Side-chain recognition between a minibinder and flagellar FliJ

The target was the flagellar protein FliJ from unclassified Lachnospiraceae: MKKFVYSMQSILNLQYKIEDQQKASFREASEKLRAEEERLRELMNQQSEYEDQLKELMNGVLDLPGVRVKKHDIDIMKSRVRTQMLNVHMAEKNMEAARIRLTQAMIDRKTQERMKEKAFDAYKIELAQEESKEIDQLVSYKHSV

The starting design was a 63-residue minibinder: MSSSMGSSERKAFWWVLRKGRDLSPEDFEAVVEAFMDALEENPDLTEEDFERVYEKVMRKLRR

Backbone model:
Amino acid sequence: MKKFVYSMQSILNLQYKIEDQQKASFREASEKLRAEEERLRELMNQQSEYEDQLKELMNGVLDLPGVRVKKHDIDIMKSRVRTQMLNVHMAEKNMEAARIRLTQAMIDRKTQERMKEKAFDAYKIELAQEESKEIDQLVSYKHSV
Amino acid sequence: MSSSMGSSERKAFWWVLRKGRDLSPEDFEAVVEAFMDALEENPDLTEEDFERVYEKVMRKLRR
Repeated sequence: MKKFVYSMQSILNLQYKIEDQQKASFREASEKLRAEEERLRELMNQQSEYEDQLKELMNGVLDLPGVRVKKHDIDIMKSRVRTQMLNVHMAEKNMEAARIRLTQAMIDRKTQERMKEKAFDAYKIELAQEESKEIDQLVSYKHSV
Repeated sequence: MSSSMGSSERKAFWWVLRKGRDLSPEDFEAVVEAFMDALEENPDLTEEDFERVYEKVMRKLRR
């Protein structure tokens, strides 16, 4: 028999599947982080717009009710920015966790591939030894009487 | 480039996100609160000021 069979091939096949699943998970976490960062930029832009509007209200005939409303709107925006800062932070931590899981899956797969390579190298040596042994037995038989 | 160039407040929040990346949610919230308080007092914080605010709040948290 000259066929190589890796005894842990089904484990290696599972590790390829796990690695692909972790790649997808990391992509999803990365896209979530990007979306949360964009949402933060939008909120900061809105806060800046409201602050500019307040400056204009303060720069002319004073409309005290209008100033009071705008200041309240700005406080609401600051609270939203604070919340969105936490959302971005959590998305960063989730992405890092996904990155760590992907890295581990890659290491596990590479380790198994190296073990398969070593098993194949050992198989080649055993095959060559069996062929040499068969030849020696054949030669010994021919020379015996 | 971002449209927030020239805004110390925008720079501070992005700086906090990068600097505090490894913080627990609770510690990160405390840092954000400290920066919001500092920016309300002085909207023109420099990057040296960012480091000072951060180290001050981190000393409190490490207690």

The site lay along two helical stretches of FliJ, Glu37 to Lys55 and Lys78 to Lys93, where polar and charged residues surrounded a nonpolar patch that included Met44, Val81, Met85, Leu86 and Val88. The binder met it with its first two helices and the loop between them. All structures and outcomes here were computed rather than measured. Each binder mutant was compared with the best design up to that point, called the reference.

Val16Ile lengthened a side chain in the binder's first helix that rested on target Met85. The predicted change in binding was a decrease. Isoleucine still touched Met85, so the contacts offered no clear explanation, although its extra carbon may have been awkward to accommodate.

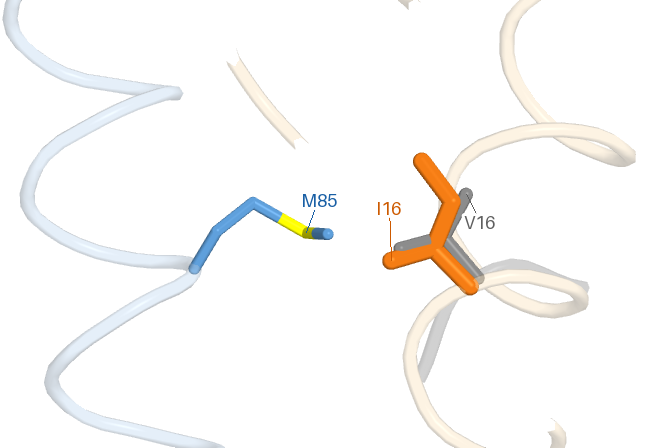
Val16Ile beside target Met85, with the old side chain in gray, the new in orange and the target in blue. Throughout, dashed lines are the polar contacts of just the one model drawn; the text follows the consensus of the predictions, so the two can differ.

Val32Asp placed a carboxylate in the second helix, where valine also lay against target Met85. It was expected to lower affinity. Aspartate only grazed target Arg82 and Met85, and binder Met36 left target Val81, though contacts formed elsewhere. A charged group, which is costly to strip of water, probably made a poor partner for methionine.

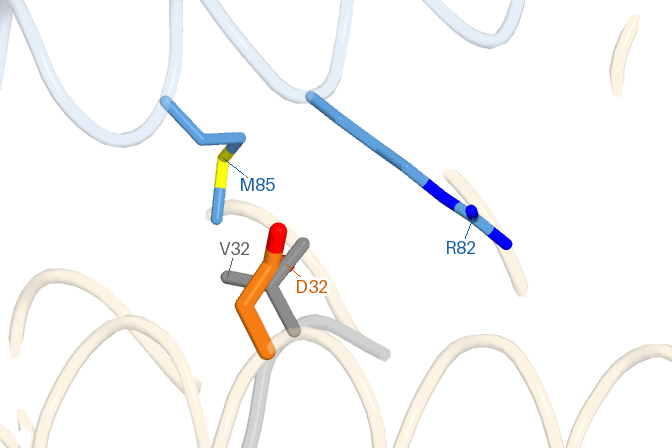
Val32Asp with target Arg82 and Met85.

Leu17His replaced a first-helix leucine that contacted target Met85 and Val88. Against the reference, the computed outcome was strongly negative for binding. The mutant could not be placed reliably on FliJ, suggesting that a flat, polar ring was a poor substitute for leucine on this nonpolar surface.

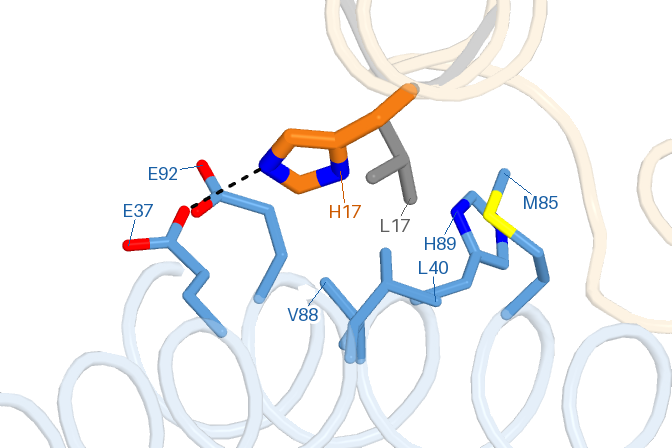
Leu17His among target residues including Met85, Val88 and His89.

Glu9Asp/Phe13Tyr/Leu17Phe altered the first helix. Glu9 had sat near the like charge of target Glu51, Phe13 on target Met44, Val81 and Met85, and Leu17 on target Met85 and Val88. The mutant was predicted to lose much of its affinity, and no dependable bound structure emerged. A buried hydroxyl at position 13 or a bulky ring at 17 could have been responsible.

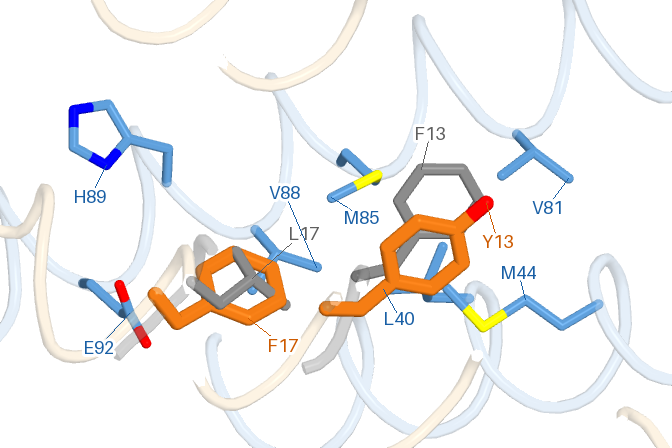
Leu17Phe and Phe13Tyr near target Met44, Val81, Met85 and Val88.

Glu33Asp shortened a second-helix acid that formed a salt bridge with target Arg82. The prediction read as a probable gain in affinity, and this mutant became the reference. Aspartate kept the bridge, binder Glu29 now paired with Arg82 too, and binder Met36 exchanged target Val81 for Lys78. The shorter side chain may have let the helix settle more favorably around the arginine.

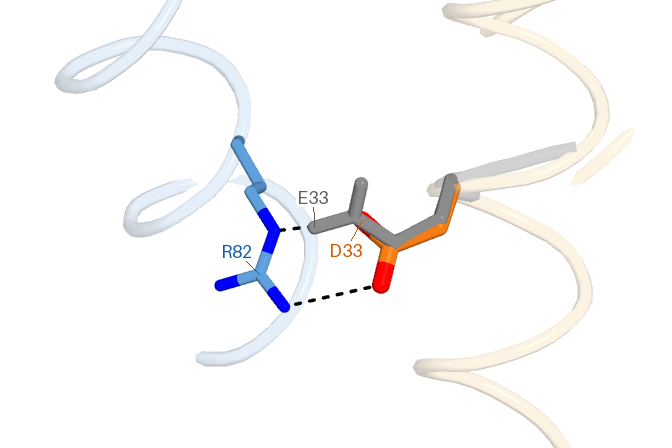
Glu33Asp with target Arg82.

Phe13Leu removed the aromatic ring that lay across target Met44, Val81 and Met85. In this binder it left modelled binding about the same, and it was not retained. Leucine reached both methionines but not Val81, which binder Met36 regained at the expense of target Lys78. Nonpolar bulk seemed to matter more here than aromaticity.

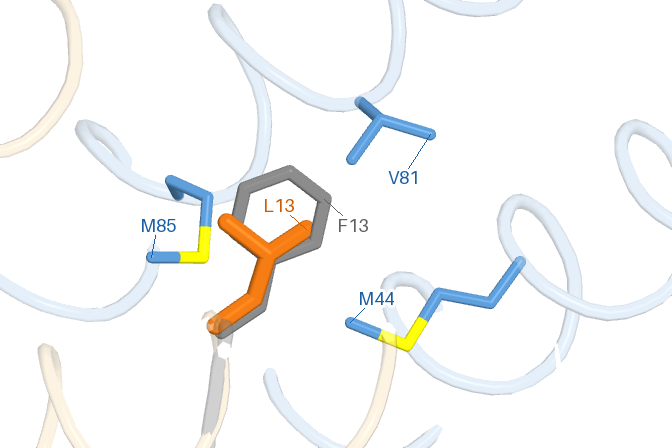
Phe13Leu with target Met44, Val81 and Met85.

Val16Thr/Asp22Glu/Phe28Asp changed the valine on target Met85, a loop aspartate that brushed target Lys93, and a second-helix ring spanning target Met85, Leu86 and His89. The predicted change was a large decrease in binding, with no trustworthy arrangement of the complex. Trading a broad hydrophobic contact for a charge was the likeliest cause, though threonine also brought polarity to the patch.

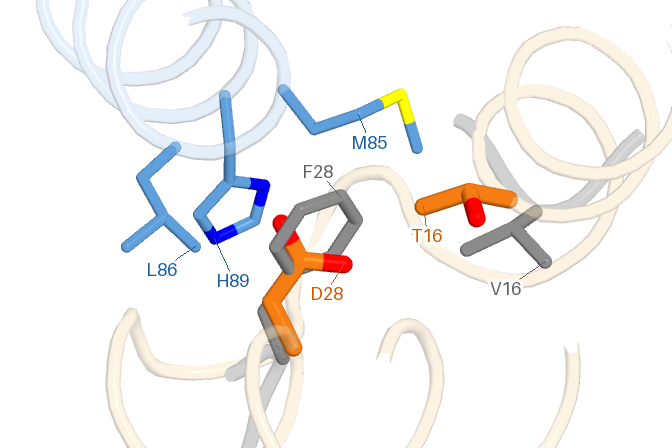
Phe28Asp and Val16Thr, overlaid on the reference's bound position, with target Met85, Leu86 and His89.

Lys11Glu/Leu17Ile/Lys56Glu reversed two charges, in the first and third helices, that had no lasting target contact, and moved the branch point of the side chain on target Met85 and Val88. The set was expected to lower affinity. Ile17 kept Val88 but lost Met85. Either that loss or the binder's more negative charge might have contributed.

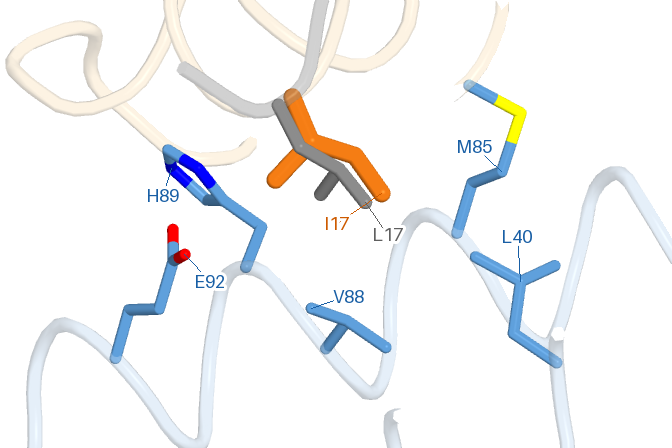
Leu17Ile near target Leu40, Met85 and Val88.

Arg10Lys/Leu23Met/Pro25Tyr involved both target helices. Arg10 had lain on target Met44 and hydrogen-bonded to Asn45 and Ser48, Leu23 had made backbone hydrogen bonds with target His89 and Lys93, and Pro25 had touched target Met90 and Lys93. The computed result was far poorer binding than the reference, and the bound geometry was uncertain. A large ring in place of the compact proline may have disturbed the start of the second helix, but that mutation was not isolated.

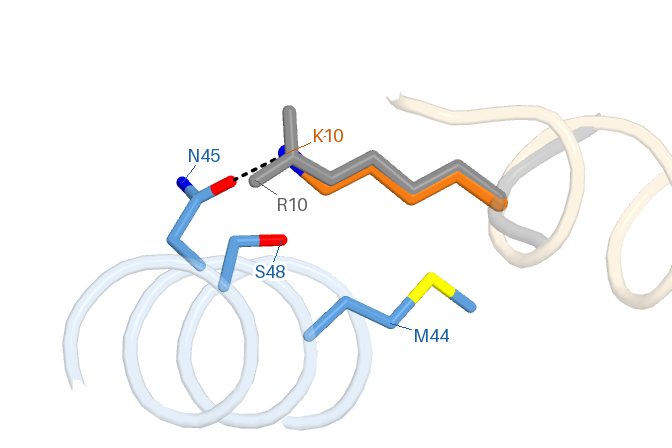
Arg10Lys with target Met44, Asn45 and Ser48.

Trp14Phe/Leu17Asp/Gly20Glu fell in the first helix, where Trp14 covered target Glu37, Leu40 and Arg41, Leu17 met target Met85 and Val88, and Gly20 skimmed target His89. The mutant was predicted to lose affinity heavily and gave no credible complex. A charge at position 17 was a plausible cause, given the histidine result, although the smaller ring and added glutamate could also have mattered.

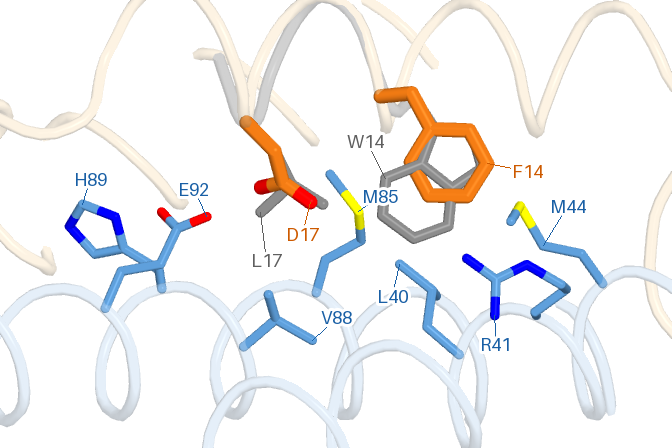
Leu17Asp and Trp14Phe, superimposed on the reference's bound position, near target Leu40, Arg41, Met85 and Val88.

Glu40Asp shortened a second-helix residue with no persistent target contact. The calculation indicated probably no real difference in affinity, and the reference stood. Aspartate gained a salt bridge to target Lys78, while binder Arg10 lost its hydrogen bond to target Ser48. These may have cancelled, or an ion pair at the watery rim may have been worth little.

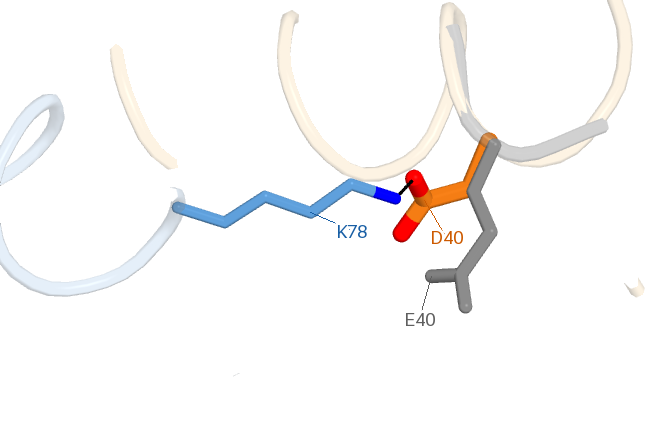
Glu40Asp with target Lys78.

Arg10Lys/Arg21Lys/Glu29Met replaced the arginine on target Met44, Asn45 and Ser48, a loop arginine loosely touching target His89, Glu92 and Lys93, and the glutamate that paired with target Arg82 and lay against Leu86. In this binder the combination boosted predicted binding, and it became the reference, with Asp33 retained. Lys10 kept Met44 and Asn45, Lys21 remained peripheral, and Met29 lay on Arg82 and Leu86 without the salt bridge. Binder Phe28 lost target Leu86, and binder Met36 lost target Lys78. Methionine may have better suited the leucine and the arginine's hydrocarbon stem, but the credit belonged to the set.

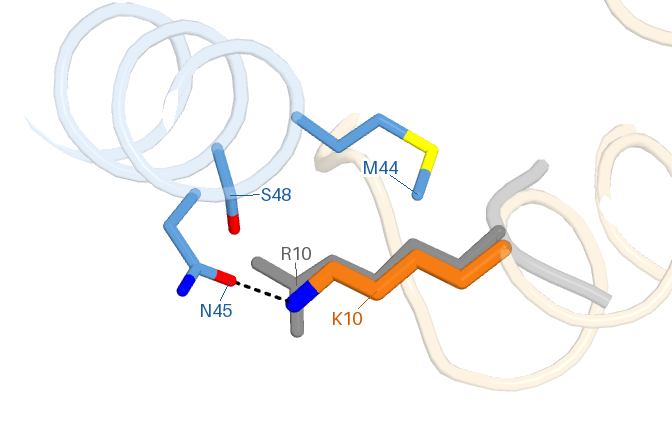
Arg10Lys beside target Met44, Asn45 and Ser48.

Arg63Gln neutralized the binder's C-terminal side chain, which had no regular contact with FliJ. The predicted change in binding was essentially none, and arginine was kept. Glutamine likewise found no partner, as would be expected outside the interface.

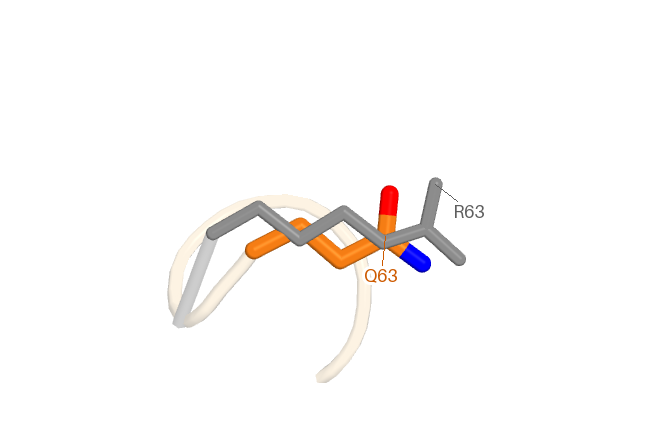
Arg63Gln, with no target residue near enough to draw.

Leu17Ile, now alone, reshaped the side chain on target Met85 and Val88. It was expected to leave affinity intact and was not adopted. Isoleucine maintained both contacts. The earlier loss with Lys11Glu/Leu17Ile/Lys56Glu may therefore have involved the charge reversals, although the reference had changed in between.

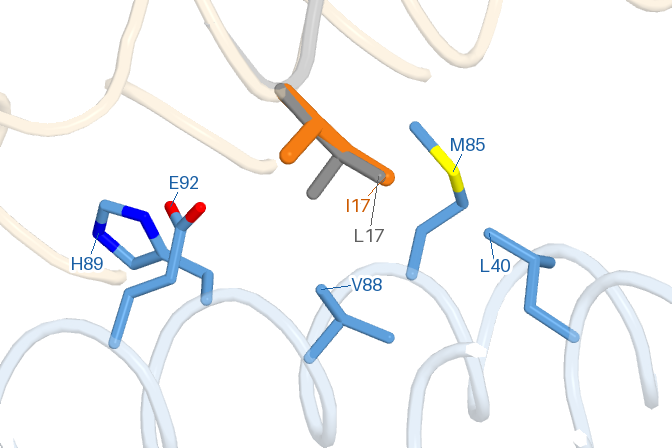
Leu17Ile near target Met85, Val88 and His89.

Phe13Trp/Leu17Tyr/Val32Pro changed residues that converged on target Met85, with Phe13 also reaching target Met44 and Val81, and Leu17 target Val88. Relative to the reference, the computed effect on binding was sharply negative, and no reliable binding mode was found. Larger rings could have crowded the patch, while proline, lacking a backbone amide hydrogen, could have distorted the second helix.

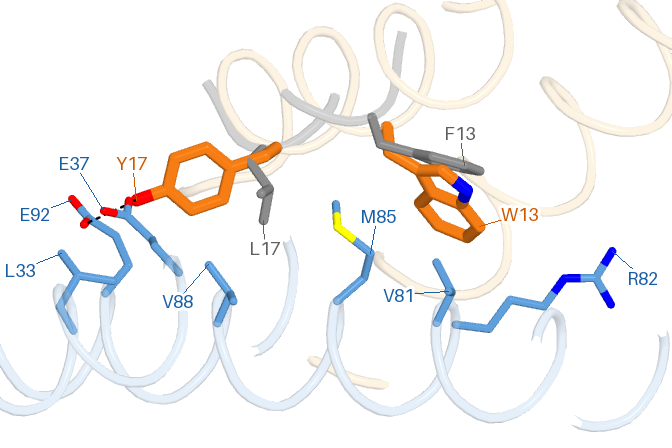
Phe13Trp and Leu17Tyr near target Val81, Arg82, Met85 and Val88.

Pro25Tyr/Val32Leu/Met36Leu ran along the second helix, where Pro25 touched target Met90, Val32 target Met85, and Met36 target Val81 and Arg82. The mutant was predicted to lose a great deal of affinity, and its position on FliJ was unresolved. Pro25Tyr had appeared in another large loss, making it a suspect, but the leucines might also have fitted poorly despite being nonpolar.

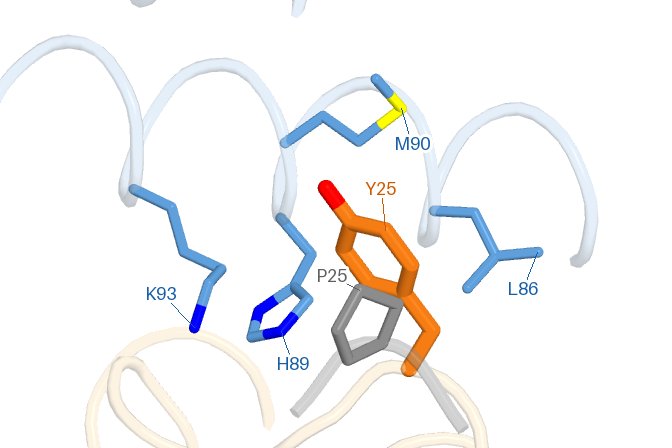
Pro25Tyr with target Leu86, His89, Met90 and Lys93.

Met5Gln/Phe13Met/Leu23Ile reached into the binder's N-terminal loop, where Met5 lay on target Met44, Gln47 and Ser48 and made backbone hydrogen bonds with Ser48 and Glu51. Phe13 covered target Met44, Val81 and Met85, and Leu23 bonded to target His89 and Lys93. The prediction suggested no real difference in affinity, so the reference stayed. Gln5 made no stable contact, Met13 held both target methionines, and Ile23 preserved the backbone bonds. New contacts from binder Glu9 to target Gln47 and binder Pro25 to target His89 may have offset the losses.

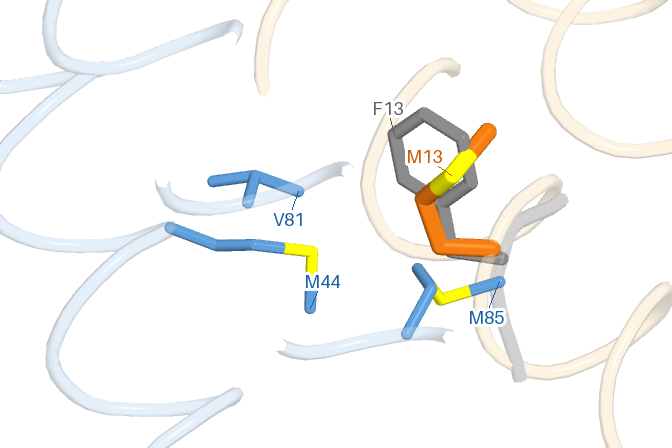
Phe13Met with target Met44, Val81 and Met85.

Met5Ile/Lys10Arg/Met29Glu branched that same N-terminal contact residue and restored the starting residues in place of Lys10, on target Met44 and Asn45, and Met29, on target Arg82 and Leu86. In this binder it greatly reduced modelled binding. Ile5 kept its packing but lost the backbone bond to target Ser48, and binder Trp14 lost target Arg41. Glu29 recovered its salt bridge, and binder Phe28 regained target Leu86. Undoing part of a favorable set probably contributed, perhaps along with the isoleucine, but these modest shifts did not explain the size of the loss.

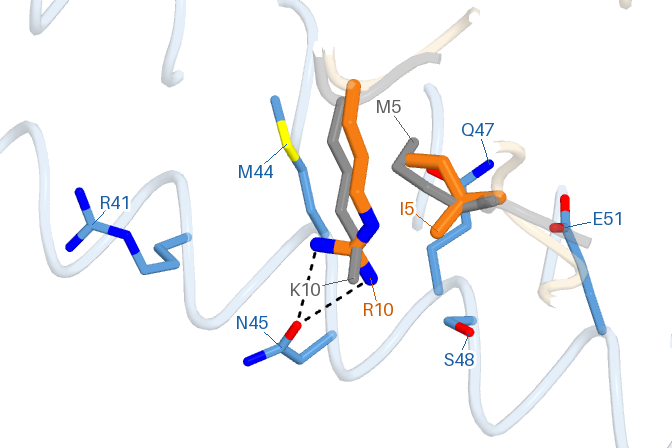
Met5Ile and Lys10Arg near target Arg41, Met44, Asn45 and Ser48.

The best design was Arg10Lys/Arg21Lys/Glu29Met/Glu33Asp, which had a confidently modelled interface and far better predicted binding than the start: MSSSMGSSEKKAFWWVLRKGKDLSPEDFMAVVDAFMDALEENPDLTEEDFERVYEKVMRKLRR

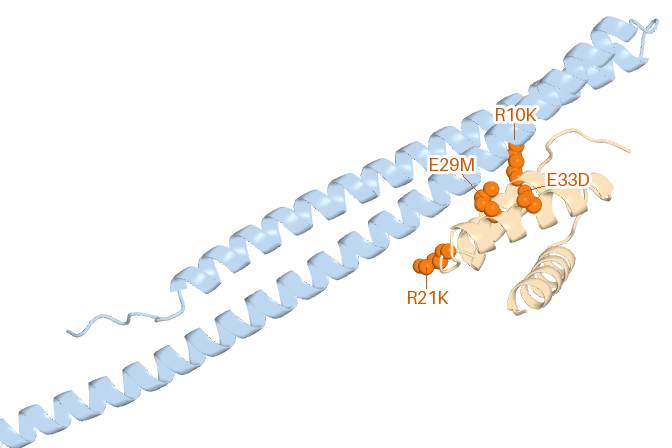
The final complex, with FliJ in pale blue, the binder in pale orange and the side chains that differ from the start as orange spheres.

The predictions favored a binder that surrounded target Met85 with closely fitting nonpolar side chains at positions 13, 16, 17, 28 and 32. Position 13 accepted phenylalanine, leucine or, in combination, methionine, and position 17 accepted leucine or isoleucine, whereas position 16 preferred valine to isoleucine. Binder Trp14, Pro25 and Met36 extended this surface, and position 23 supplied backbone hydrogen bonds. Near target Arg82 the predictions favored aspartate at binder position 33, and they favored Met29 together with Lys10 and Lys21.

The clearest things to avoid were polar or charged groups on the central patch, as with histidine at 17 and aspartate at 32. Larger rings at 13 and 17, aspartate at 17 or 28, tyrosine at 25 and proline at 32 appeared only in combinations with large predicted losses, so each remained suspect rather than proven harmful. An extra salt bridge at the rim did not in itself improve predicted binding.